Side-chain changes in a minibinder against a Mesorhizobium glycosyltransferase

The target was a glycosyltransferase family 25 protein from an unclassified Mesorhizobium, possibly a single domain of it.

Target sequence: MFPNHVFSRICHVKVGYEDRERHIVKEFSQRGVPVDWFVDHDVPDLSEADRQSRLKRAEISLARKHIGIWDDFLRTEKQFCLVFEDDVFLSPNFVTRLNDCIRELTAERQAVVYWETAVITTHPG

Starting binder, the first parent: EGAKASLVFKLDGKLYAAPLYDDPEDDTVRLDLSRKAIIIVGEDYVDIYYRDDNGERRSIRFEL

All structures and binding effects described here were computed, not measured.

1. The first variant combined F9→A and T28→S. Binder F9 had packed against target F80, L105 and R109, and T28 had made a backbone hydrogen bond to target S91. The substitutions were predicted to be neutral for affinity, and the parent was retained. A9 touched target F80 and W115, while S28 only grazed the target. Neighboring binder residues gained contacts, perhaps compensating for the missing ring.

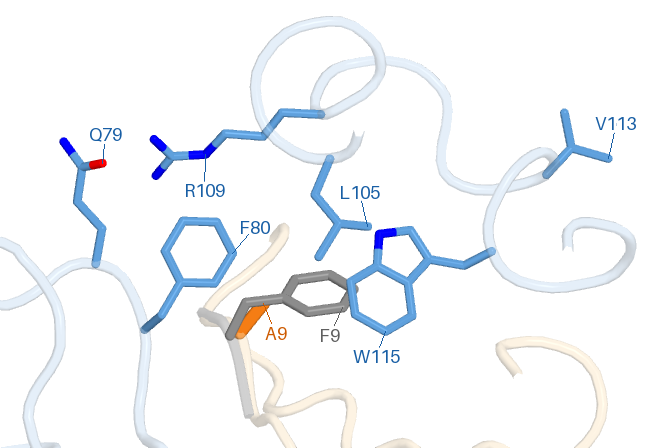
F9→A near target F80, L105, R109 and W115, with the old side chain gray, the new one orange and target residues blue. Here and below, any dashes link polar atoms that lie close in one sampled model; a bond that most other predictions lack is treated as absent in the text.

2. D12→Q altered a loop residue that brushed target Q110 and V113, and I39→A shortened a strand residue resting on target W70. Predicted binding strength persisted, and the parent stayed. Q12 remained peripheral and A39 still reached W70, suggesting that a small nonpolar group sufficed there.

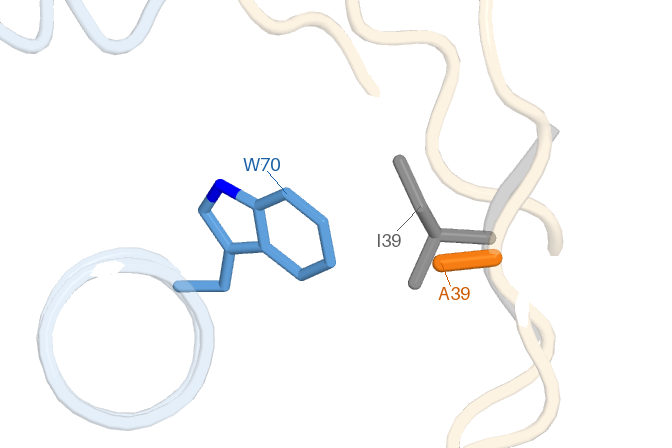
I39→A beside target W70.

3. V29→K, I39→S and I60→T came together. Binder V29 had packed against target F94, R97 and C101, I39 against W70, and I60 had skimmed L55. The changes greatly weakened predicted affinity and were discarded. K29 made only a backbone hydrogen bond to target R97, and S39 and T60 had no stable contact. Replacing nonpolar groups with polar ones probably cost hydrophobic packing, although no single change could be blamed.

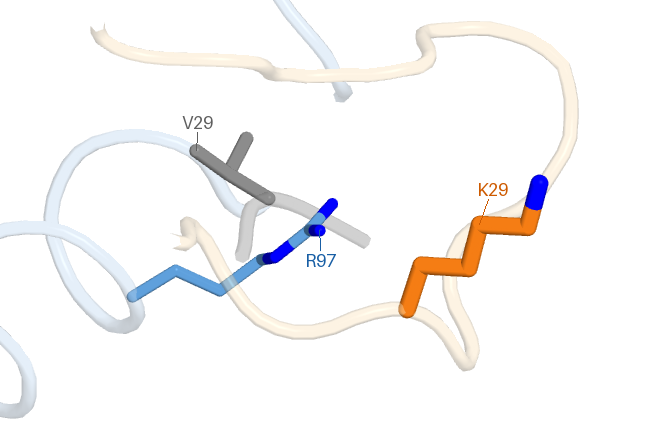
V29→K near target R97, with the parent laid onto the variant's pose.

4. L7→V shortened a first-strand residue packed on target L82, and P24→L replaced a loop proline lying against target F89 and L90. For modelled binding, the pair was very harmful and was rejected. No reliable binding arrangement emerged. Valine may have been too short for its hydrophobic site, though the loop change could also have contributed.

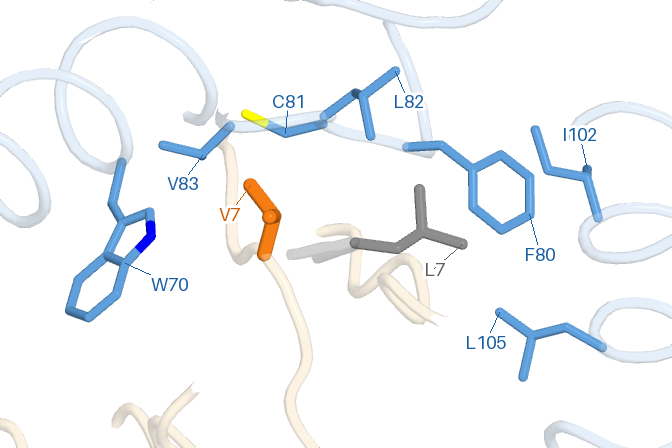
L7→V laid onto the parent's pose, near target F80, L82 and L105.

5. I38→L changed a residue packed on target E116 and I120, and R57→E reversed a charge that barely reached target V119. The computed effect on binding was neutral, leaving the parent in place. L38 lost steady contact and E57 stayed marginal, so neither position appeared to contribute much.

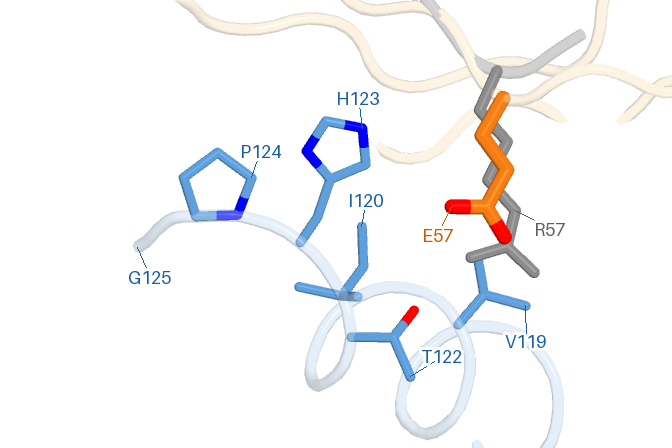
R57→E near target V119 and H123.

6. A5→E and L11→Q altered the first strand, where binder A5 had touched target F84, and L11 target R109 and V113. Following these changes, the binder was expected to bind about as tightly as the parent, which was kept. E5 packed on target F84 and V88, and Q11 retained V113. Their methylene groups may have supplied enough nonpolar surface.

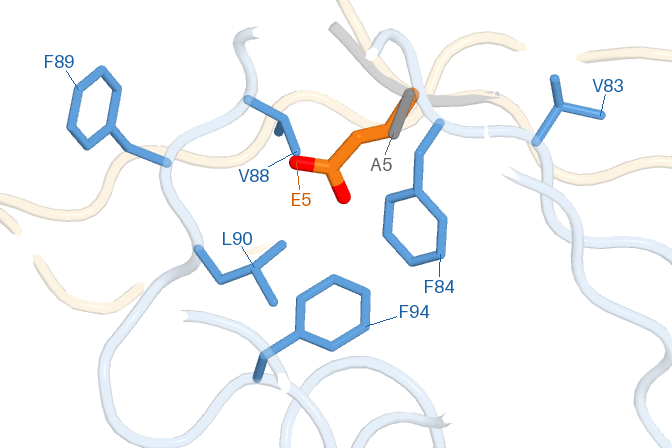
A5→E beside target F84 and V88.

7. V8→Y was paired with D27→K. Binder V8 had packed on target W70, F73 and C81, while D27 had hydrogen-bonded to target N93 and formed a salt bridge with R97. The substitutions reduced predicted affinity and were dropped. Y8 kept its backbone pairing with target C81 and added a hydrogen bond to W70, but K27 lost the aspartate's polar network. A positive charge near target R97 was a plausible cause, though the bulkier tyrosine was not tested separately.

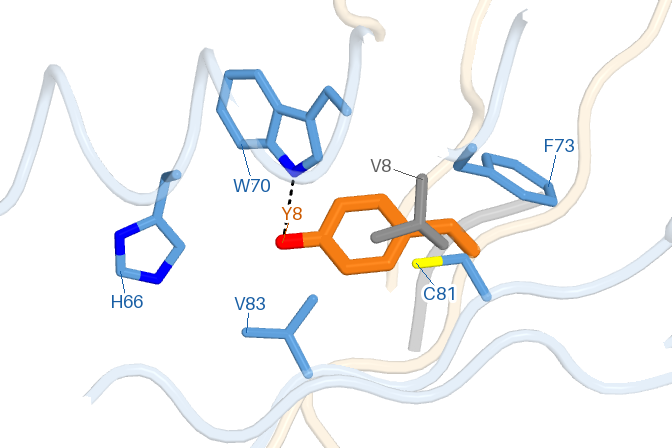
V8→Y among target W70, F73, C81 and V83.

8. This variant carried D22→I, L33→F and I38→V. Binder D22 had lain against target L90 and F94 while hydrogen-bonding to S91, L33 had touched target L105, and I38 target E116 and I120. Predicted binding strength grew, and the variant became the parent. I22 kept the packing without the hydrogen bonds, F33 added target V112 and a backbone bond to A118, and V38 made no steady contact. Removing a charge from a hydrophobic patch may have outweighed the lost bonds, but the three changes were not separated.

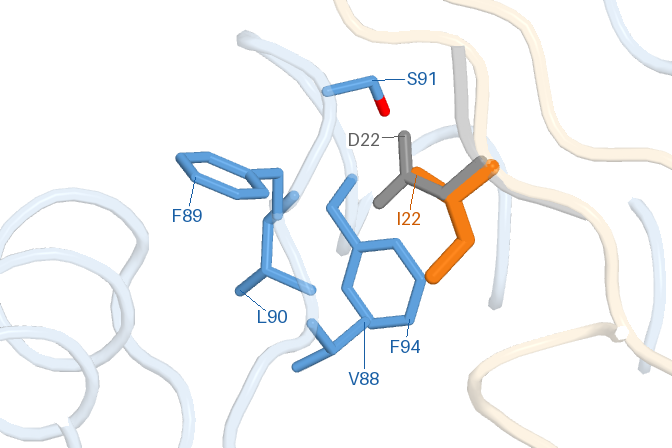
D22→I beside target L90, S91 and F94.

9. I22→H, D27→I and T28→H followed. Binder I22 had packed on target L90, S91 and F94, D27 still held target N93 and R97, and T28 now touched target T122 and H123. These changes sharply weakened predicted affinity and were not adopted. H22 hydrogen-bonded to the backbone of target F89, but I27 and H28 had no lasting contact. As in variant 7, the loss accompanied removal of the aspartate, suggesting that its polar bonds mattered.

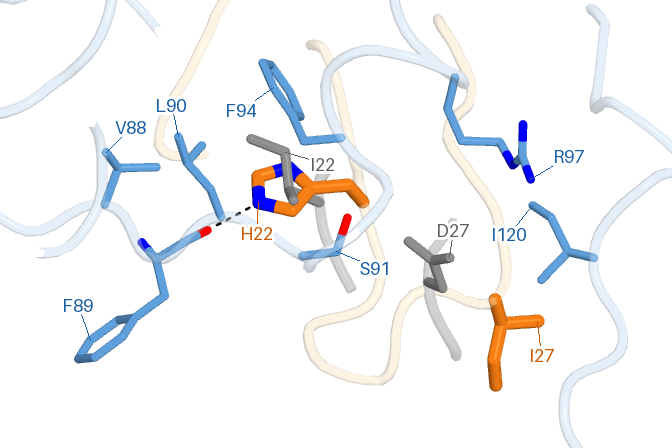
D27→I and I22→H near target F89, L90, F94 and R97.

10. L20→K replaced a strand residue packed on target F94, and T28→N one touching target T122 and H123. For computed binding, the combination was severely harmful, so the parent remained. K20 lost steady contact, and N28 only brushed target R97. Lysine probably suited the aromatic surface poorly, although the change at 28 may have shared responsibility.

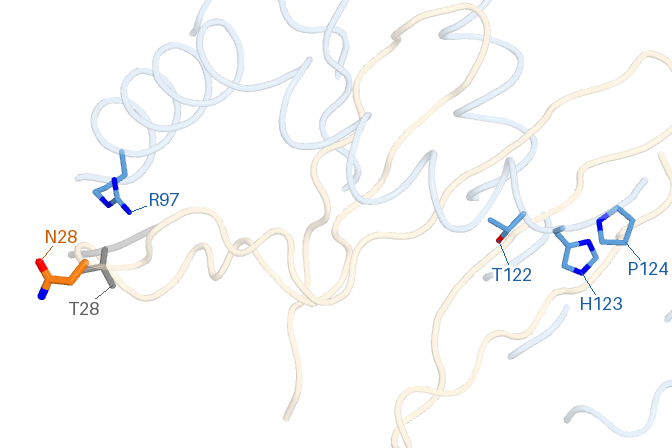
T28→N near target R97, T122 and H123.

11. D26→Y and K36→R altered two loops. Binder D26 had grazed target P124, and K36 had packed on target V113 and hydrogen-bonded to its backbone. The predicted effect on binding was neutral, and the parent was unchanged. Neither new residue held a stable contact, implying that the original ones were dispensable.

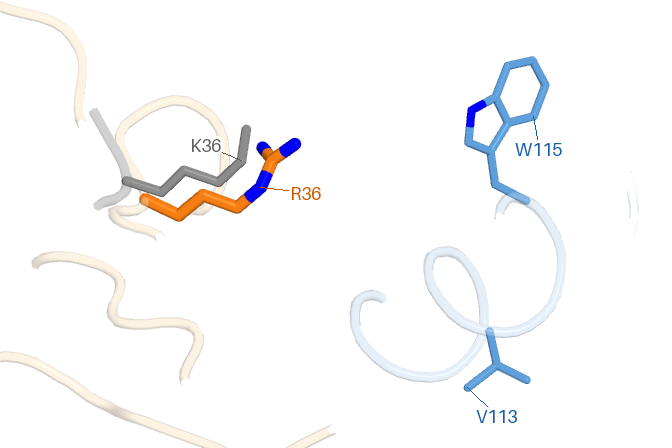
K36→R near target V113 and W115.

12. L7→R and R30→L exchanged residues that had packed on target L82 and V119, respectively. Following these changes, the binder was expected to bind far less tightly, and the variant was set aside. It had no dependable modelled pose. Arginine probably brought a charge into a hydrophobic site. With variant 4, this pointed to a preference for leucine at 7, though neither variant isolated it.

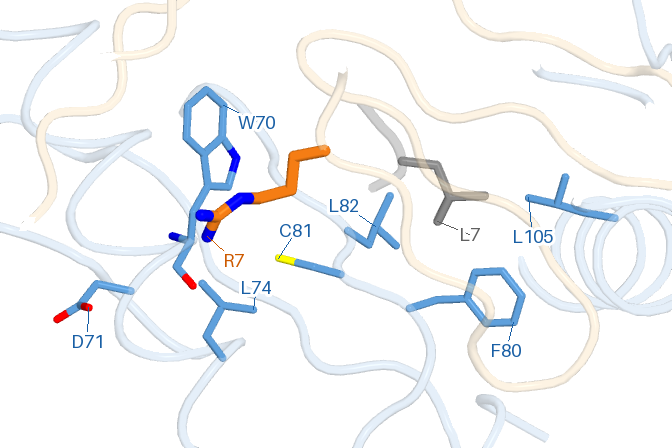
L7→R laid onto the parent's pose, near target F80, L82 and L105.

13. F9→I was combined with E63→Y. Binder F9 had contacted target F80, L105, R109, V112 and V113, and E63 had made a backbone hydrogen bond to target R64. The substitutions were neutral for predicted affinity and were not kept. I9 touched only F80, so the ring's broad contacts again seemed expendable. Y63 preserved the bond, which required no particular side chain.

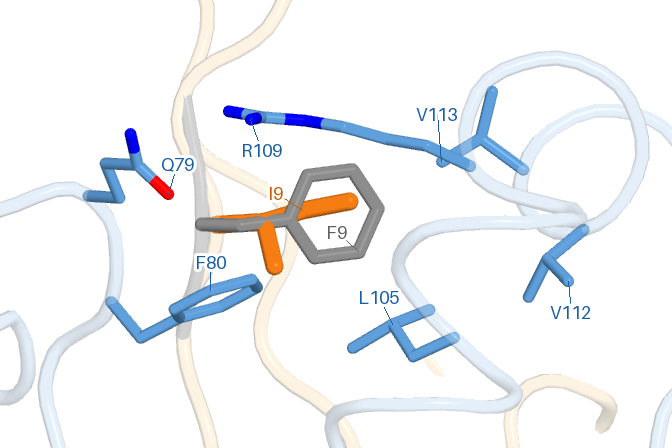
F9→I near target F80, L105, R109, V112 and V113.

14. D32→Y and I39→W introduced aromatic rings where the binder had touched target V119 and W70, respectively. Predicted binding strength shrank, and the parent stood. Y32 kept V119, and W39 reached both W70 and L74, so their own contacts did not explain the decline. Their bulk may have displaced neighbors, since binder V29 lost target C101 and D27 lost its backbone bond to target R97.

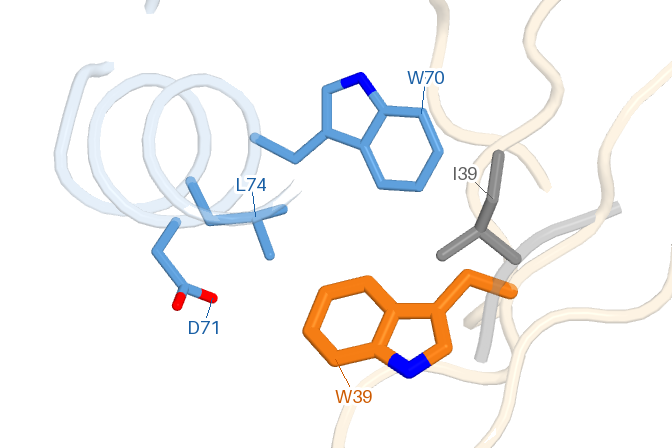
I39→W beside target W70, D71 and L74.

15. F9→Q, P24→D and F33→L were made together. Binder F9 had spanned target F80, L105 and nearby residues, P24 had rested on target F89 and L90, and F33 on target L105 and V112. The changes left predicted affinity much as it was and were not carried forward. Q9 hydrogen-bonded to target W115, L33 shifted to target Y114 and W115, and D24 made only glancing contact. Proline at 24 thus seemed nonessential, strengthening the suspicion against L7→V in variant 4.

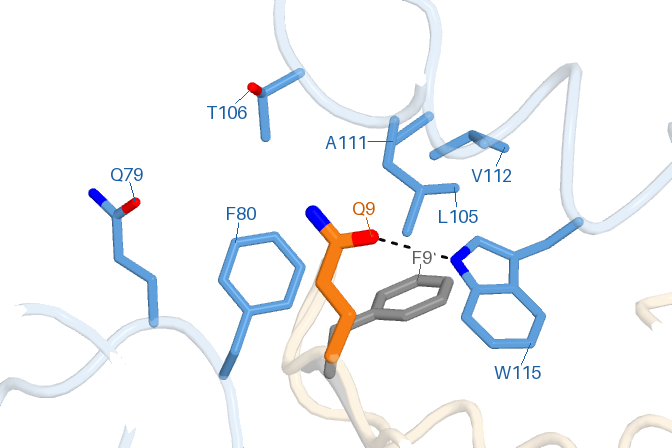
F9→Q near target F80, L105 and W115.

16. A18→I enlarged a strand residue with no steady target contact, and V41→F one that touched target L74. For predicted binding, the pair was beneficial, and both changes were kept. F41 spread across target I67, W70, D71 and L74, whereas I18 barely reached target V112. The ring's coverage of this largely hydrophobic helix face was the likelier cause, although binder L20 and L31 also gained contact with target C101.

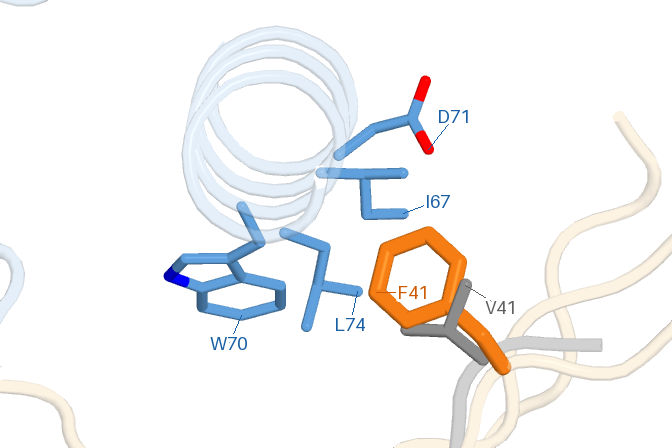
V41→F against target I67, W70, D71 and L74.

The best design was variant 16, carrying A18→I, D22→I, L33→F, I38→V and V41→F. It was predicted to bind far better than the starting binder, with a confidently modelled interface.

Final sequence: EGAKASLVFKLDGKLYAIPLYIDPEDDTVRLDFSRKAVIIFGEDYVDIYYRDDNGERRSIRFEL

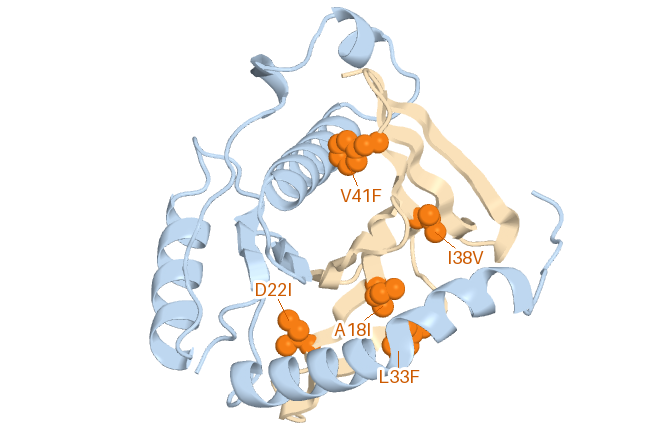
The final complex, with the target pale blue, the binder pale orange and the side chains that differ from the start as orange spheres.

The predictions favored a binder whose first strand paired, through the backbones of K4, S6 and V8, with target E85, V83 and C81, flanked by nonpolar packing. On one side, binder L7 met target F80, L82 and L105, while L20, I22 and V29 covered the patch around target F94. On the other, the target helix bearing I67, W70 and L74 was best served by phenylalanine at binder position 41 and a modest nonpolar residue at 39. The main polar preference was aspartate at binder position 27, facing target N93 and R97. Binder positions 5, 9, 11, 36, 38 and 63 tolerated substitution.

The predictions argued against shortening L7, placing positive charges at 7, 20, 27 or 29, removing D27, or putting serine or tryptophan at 39. Because every variant combined changes, these preferences remain inferences about the individual positions.